# Editing a minibinder against an Oxalobacteraceae translational machinery protein

The target is a translational machinery protein from Oxalobacteraceae, or possibly one domain of it.

Target sequence: MSFQHAVVWLDQTEAHVIHFTRDDAETEVIKTTSQHKKAGVVSNNRAEEDTTYMDEVIAALTEAKQILVVGPGQEKLALMRHMTKAHADTADKVVSVETVDHPNDGELLTYARKYFVKSDLTH

Starting binder: SDEKIASKFLVLFSKLASRSKDKEKKKFYLNIFDIWIDNADEPVKDTLKKAKKAVKKGKKFKKAKKLILKALDNYNSEELEDLMEKALAAQ

Predicted structure:
């Protein structure tokens, strides 16, 4: 069974993709190959590394029908740019782009379920 | 048809802004739009300002999309990419 909804939280180092229904959820974690973290380490922001990371994240999202994109920094916007550039059909499925601090996966899932309950009620 | 990526990006965020009922989310999306306005030349800047007004009303997204596409049609792909780079760097 394919899931209708997905949420992705991402920063410079990793992305957490949760596909979910009311009752079920499956989580995938995608980590960049870069060793650098934005805070406190000199970042290697080579375009090729960013593209590989973004492509892997998008590949995890392509089967969802509605996508919530969240994160604390610029990576959520970089993902949207990359999606728009290479995966326009997936970009059209994004229903919101939001600033969300560093949740654990349970908090992320709860947030996403709450978002889509409200979205469904406003149809 | 050949669609400019940067135009699709701004249209997408304008759609998100026009749909948003949350004041802070709407402000976030509109700040991205403002970077495009601040870095555009006339007459594109004036047309984008009109598009922003339509986005803020929420129910006028179809008008806003038309204005965005008309304004950005004055730029080639390299100029649009430069504007998008500036918008991303400002965040």

All structures and outcomes here come from computation, and none is measured by experiment.

Step 1. L12→S with L16→Q is predicted to be unfavorable for binding. In binder helix 2, L12 rests on target M80, while L16 grazes target V94 through V97. The variant cannot be placed reliably on the target, but polar side chains plausibly suit this largely hydrophobic patch less well. The starting design remains the baseline.

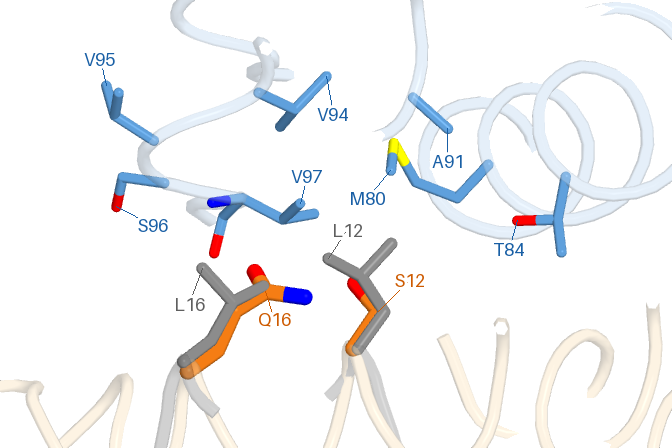
L12→S and L16→Q are overlaid on the baseline pose near target M80 and V95, with old side chains gray, new ones orange and target residues blue. These views use one predicted model apiece and draw its polar contacts as dashes; the description keeps to bonds found in a majority of the models.

Step 2. Against the baseline, the I5→L, K8→F and A51→V variant ranks lower for predicted binding. Binder I5 and K8 both lie against target T84, and I5 also meets target K85, whereas A51 has no steady partner. The new contacts are uncertain, so the loss goes unexplained.

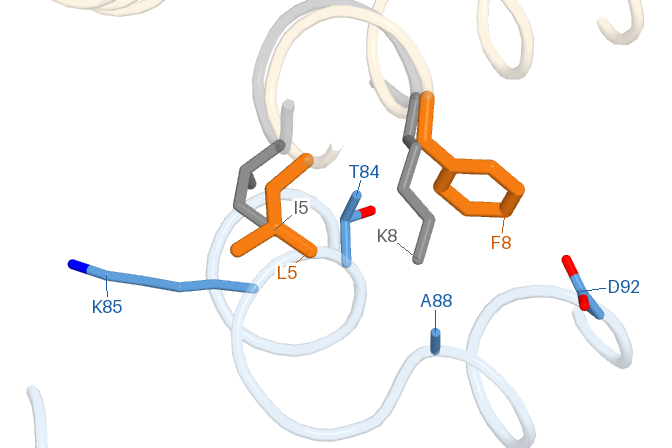
I5→L and K8→F are overlaid on the baseline pose near target T84 and K85.

Step 3. For K8→E, K25→E and M84→S, the computed result is a loss of binding relative to the baseline. K25, in binder helix 3, forms a salt bridge with target E98, which glutamate would probably repel. Serine also offers less surface than M84 to target R81. No dependable pose is available to check either inference.

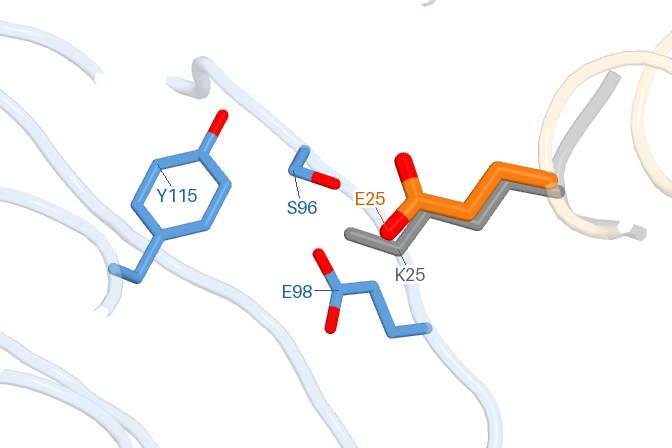
K25→E is overlaid on the baseline pose near target E98.

Step 4. Following F28→V and A89→R, the target is expected to be bound less well. Binder F28 covers target K76 and L77, and A89 skims target Q74. Valine may fall short of the surface that the ring reaches, or arginine may crowd its site, but the new arrangement is unclear.

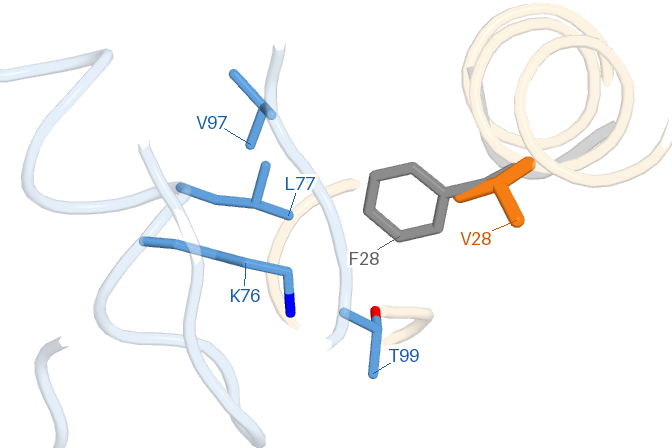
F28→V is shown beside target K76 and L77.

Step 5. Once L88→I, A89→S and Q91→N are made, the modelled interaction is strengthened. In binder helix 6, I88 keeps leucine's packing against target L77 and R81 but loses the backbone hydrogen bond to target Q74. Binder S89 only brushes that glutamine, as alanine does, and N91 touches target L77 more lightly than Q91. These contacts do not explain the gain. All three edits enter the baseline.

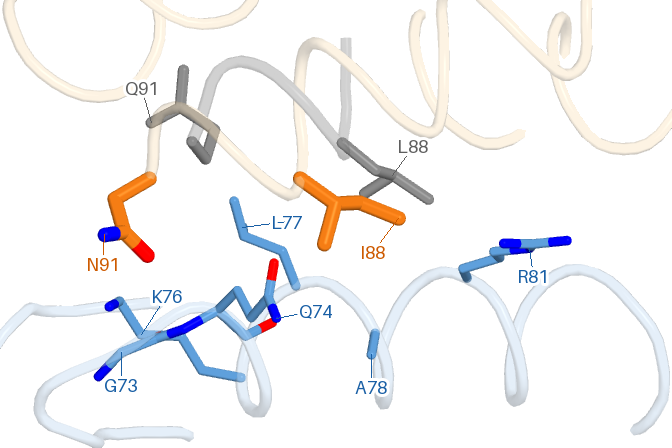
L88→I and Q91→N are shown beside target Q74, L77 and R81.

Step 6. The K8→R, F13→Y and F28→I variant is expected to bind far more weakly than the new baseline. Binder F13 nestles among target L77, M80 and V97, while K8 and F28 now make only glancing contact. Burying a tyrosine hydroxyl among nonpolar groups may be costly, although the pose is unresolved and that edit is not isolated.

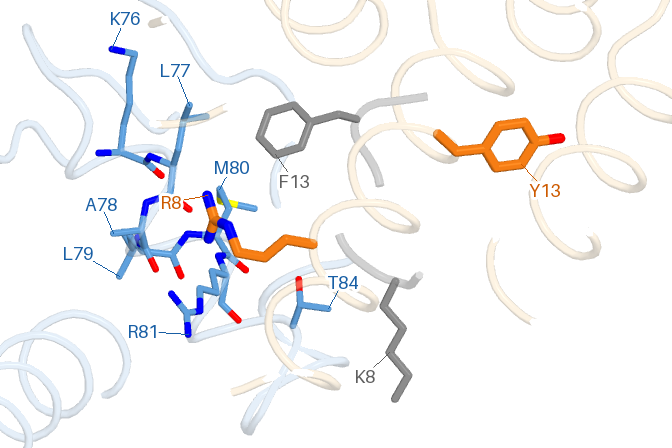
F13→Y and K8→R are overlaid on the baseline pose near target L77, M80 and T84.

Step 7. Combining L12→F, K25→G and M84→G is predicted to be strongly unfavorable for binding. Glycine leaves no side chain to pair with target E98 or lean on target R81, and it tends to destabilize helices. Phenylalanine may also fit target M80 less well than leucine. No reliable complex emerges to separate these possibilities.

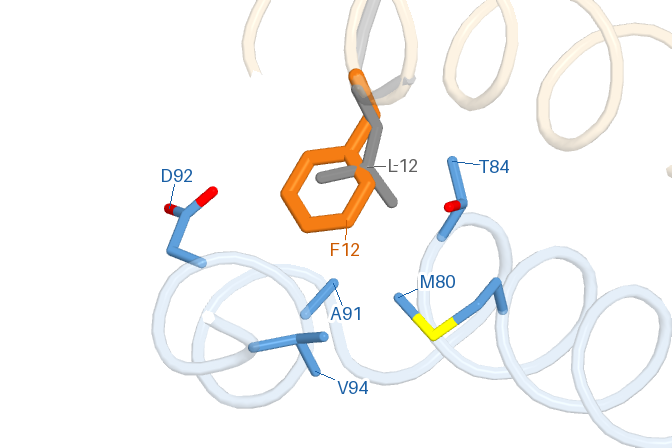
L12→F is overlaid on the baseline pose near target M80 and T84.

Step 8. Compared with the baseline, I5→V with F13→R ranks far lower for computed binding. Valine shortens the side chain that meets target K85. The likelier cause, though the variant's placement is uncertain, is arginine bringing a charge into the hydrophobic patch of target L77, M80 and V97.

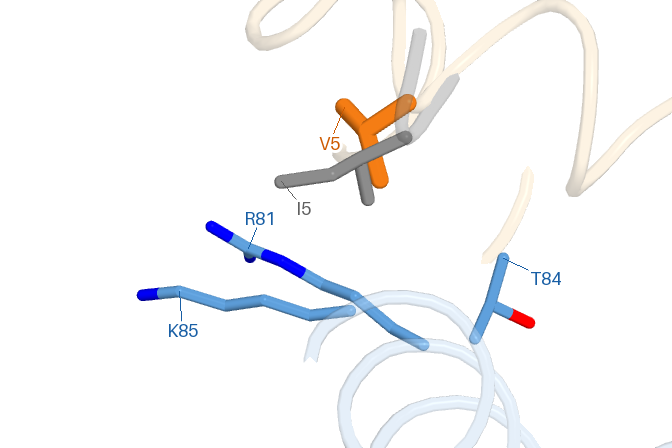
I5→V is overlaid on the baseline pose near target T84 and K85.

Step 9. For K8→T, A87→S and I88→F, the predicted result is a large loss of binding. Of the three original binder residues, only I88 is firmly engaged, against target L77 and R81. A rigid ring may suit that site less well, but there is no trustworthy pose to show it.

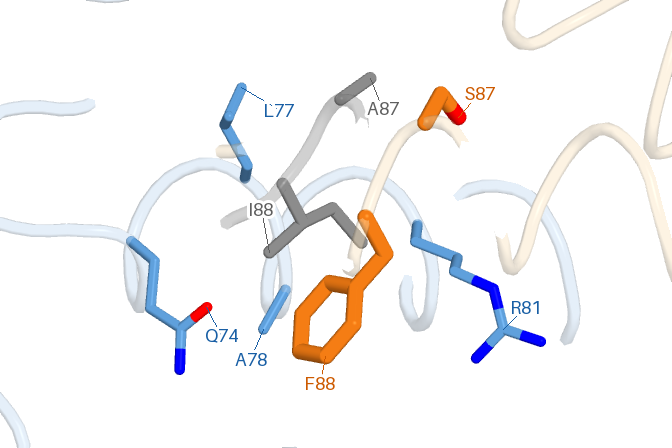
I88→F and A87→S are shown beside target L77, A78 and R81.

Step 10. Following F9→I, F28→V and I88→T, the target is expected to be bound much less well. Binder F9 lies on target M80 and R81, and I88 shares that arginine. Removing two aromatic rings and adding a hydroxyl at position 88 probably thins the nonpolar face, though the new contacts remain unknown.

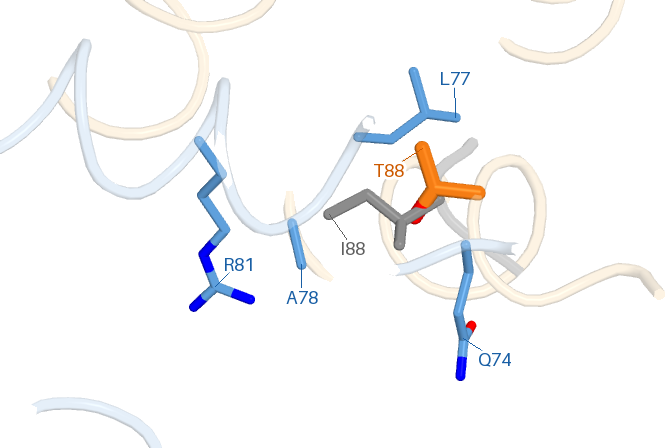
I88→T is overlaid on the baseline pose near target L77 and R81.

Step 11. Once K8→M, L16→Y and I32→R are made, the modelled interaction is severely undermined. In the baseline, binder L16 sits against target V95, and I32 grazes target L77. The variant has no well-defined position; extra bulk at the first site or a charge at the second could be responsible.

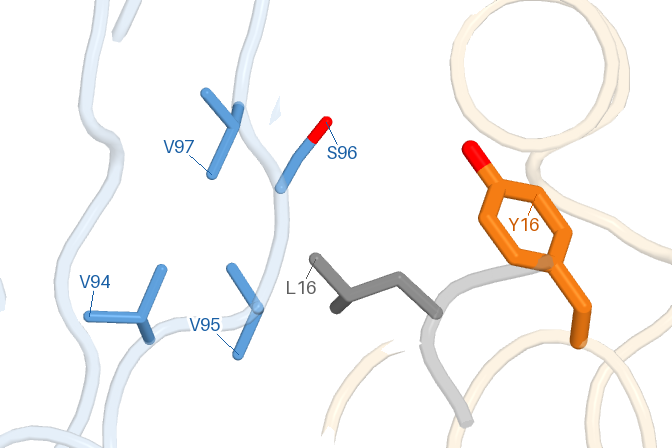
L16→Y is overlaid on the baseline pose near target V95 and V97.

Step 12. The L16→I, K25→H and M84→H variant is predicted to bind far more weakly than the baseline. Histidine is shorter than lysine and mostly uncharged, so it is unlikely to preserve the salt bridge to target E98. The other edits reshape side chains that meet target V95 and R81, with uncertain structural effect.

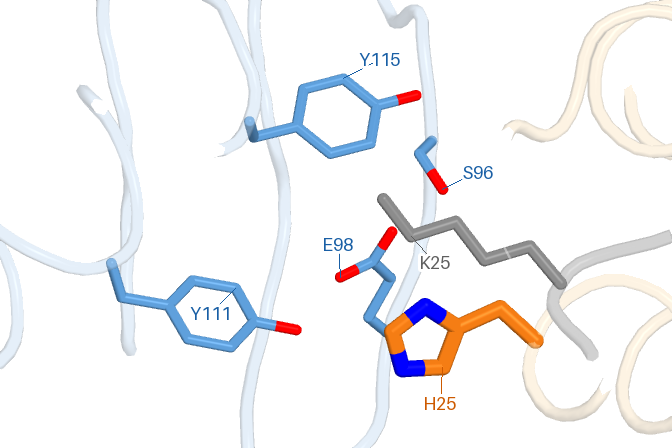
K25→H is shown beside target E98 and Y115.

Step 13. Together, K8→Y, L12→Y and I32→L are computed to be unfavorable for binding. Binder Y12 trades leucine's contact with target M80 for target T84, A91 and D92, hydrogen bonding to the last. L32 settles onto target L77, while Y8 stays peripheral. Binder K15 also gains a salt bridge to target D92, and binder L16 reaches target V97. Added contacts thus do not ensure a gain, and the lost methionine contact may matter more.

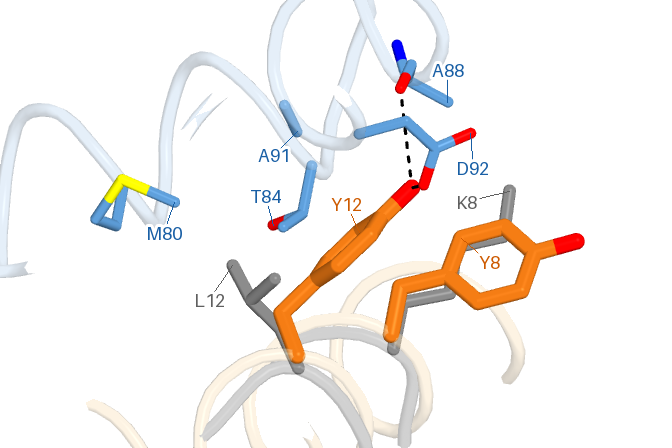
L12→Y and K8→Y are shown beside target M80, T84 and D92.

Step 14. Against the baseline, the F9→L, L12→M and F28→Y variant ranks far lower for predicted binding. Binder F9 and L12 both touch target M80, and their replacements remain hydrophobic. Shape may therefore matter as well as polarity, although the pose is unreliable and Y28 could contribute.

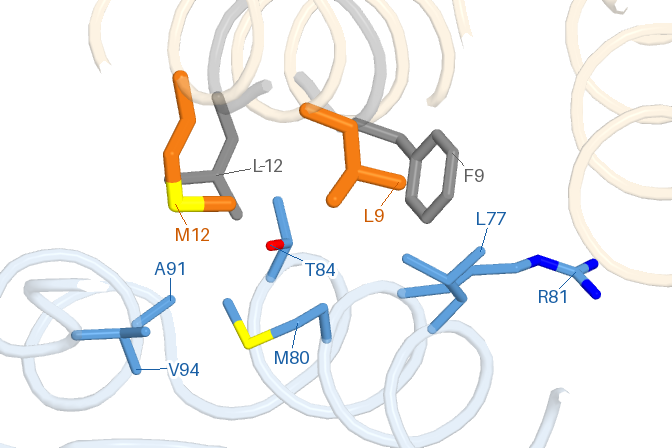
F9→L and L12→M are shown beside target M80 and R81.

Step 15. For I88→N with N91→Y, the computed result is a large loss of binding. Asparagine puts a polar amide where isoleucine covers target L77 and R81, and tyrosine enlarges the binder's lightly engaged last residue. Lost hydrophobic packing is a reasonable inference, with no settled structure to support it.

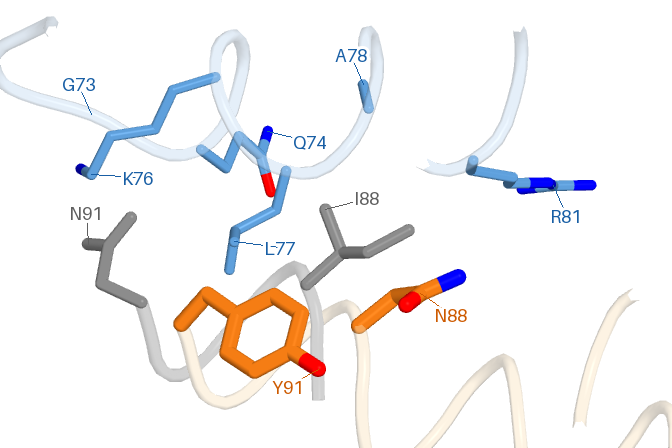
I88→N and N91→Y are overlaid on the baseline pose near target Q74, L77 and R81.

Step 16. Following K8→F and I88→L, the target is expected to be bound far less well. Binder K8 only skims target T84, and leucine at 88 meets target L77 and R81 in the starting design, as isoleucine does now. The variant cannot be placed with confidence, and the old contacts do not explain so large a loss.

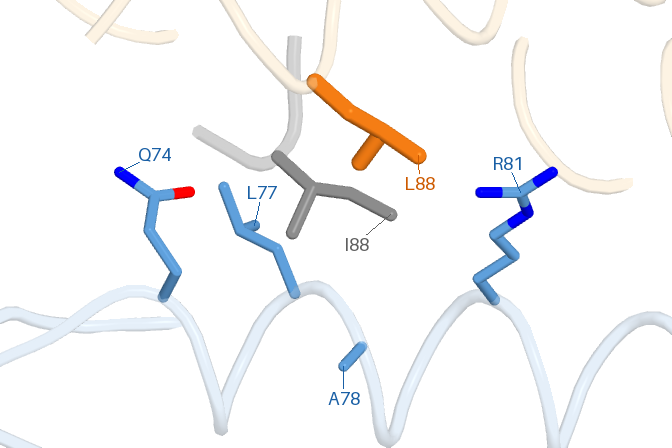
I88→L is shown beside target L77 and R81.

Step 17. Once I5→T and I88→F are made, the modelled interaction is weakened. Binder T5 keeps the contact with target K85, while F88 retains target L77 and R81 and adds target A78. The contacts offer no clear cause, although both variants carrying F88 so far fall behind.

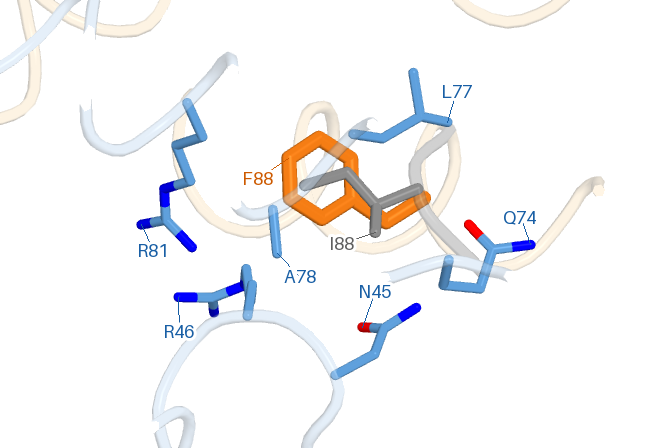
I88→F is shown beside target L77, A78 and R81.

Step 18. The K8→S and M84→E variant is predicted to bind far more strongly than the baseline. Binder S8 grazes target T84 and E84 lies against target R81, just as their predecessors do. Removing a positive charge and adding a negative one may suit the region around target R81 and K85, although E84 shows no salt bridge. Other replacements of K8 appear in losing combinations, and neither edit is tested alone. Both enter the baseline.

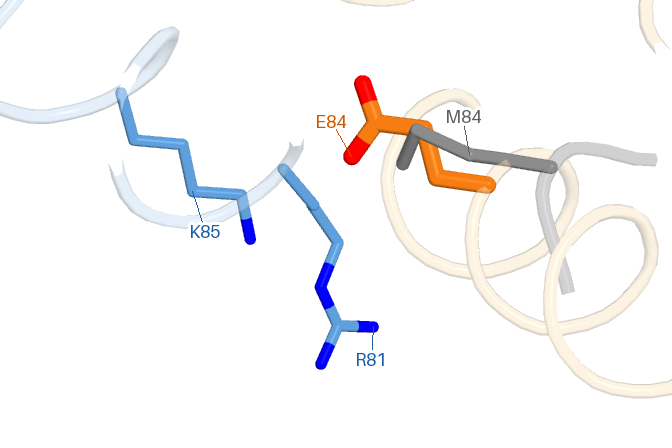
M84→E is shown beside target R81 and K85.

Step 19. Against this baseline, I88→L with S89→A ranks lower for computed binding. Binder I88 now spans target Q74, L77 and R81, whereas leucine meets only target L77 and A78. The backbone hydrogen bond from binder S89 to target Q74 also disappears. Alanine has the same backbone groups, so this suggests a shift in how the helix sits.

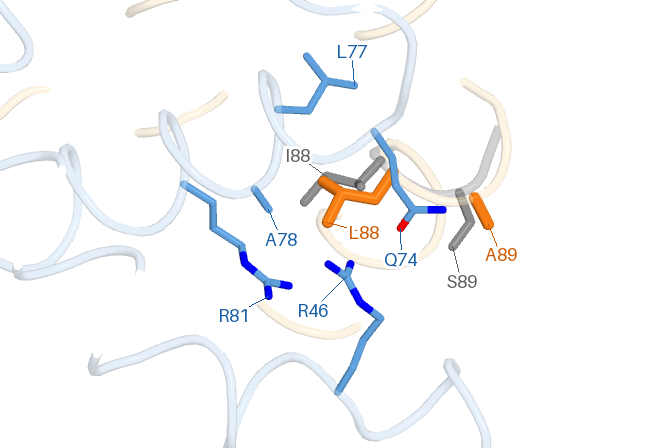
I88→L and S89→A are shown beside target Q74, L77 and R81.

The best design overall comes from step 18. It carries K8→S, M84→E, L88→I, A89→S and Q91→N, has a confidently modelled interface, and ranks far above the start for predicted binding.

Final binder: SDEKIASSFLVLFSKLASRSKDKEKKKFYLNIFDIWIDNADEPVKDTLKKAKKAVKKGKKFKKAKKLILKALDNYNSEELEDLEEKAISAN

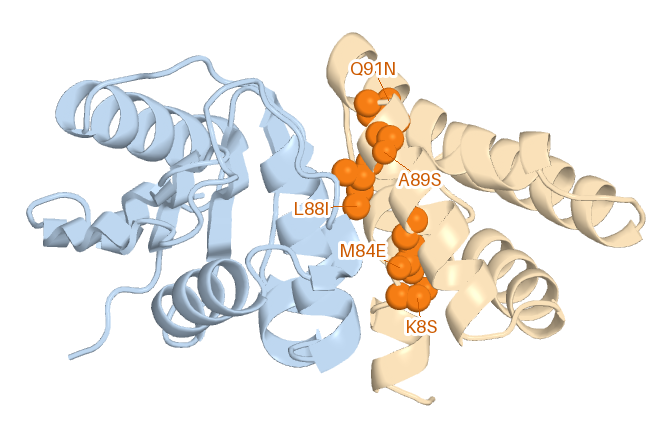
The final complex shows the target in pale blue, the binder in pale orange and the side chains changed from the start as orange spheres.

The predictions favor a hydrophobic center, with binder F13 on target L77, M80 and V97. Around it, binder F9 meets target R81, L12 meets target M80 and T84, L16 meets target V95 and V97, and F28 meets target L77. Isoleucine is favored at binder position 88, next to S89 and its backbone bond to target Q74.

Polar contacts complete the favored interface. Binder K25 supplies a positive charge for target E98, and binder Y29, never edited, hydrogen bonds to target S96 and the backbone of target V97. Helix 6 presents an acidic face, with binder E81 pairing with target K85, binder E85 pairing with target R81, and binder E84 resting on that arginine.

The predictions disfavor variants that make the hydrophobic center polar or charged, reshape its side chains, remove K25 or put glycine in the contacting helices. Every step combines edits, so each preference at a single position remains an inference.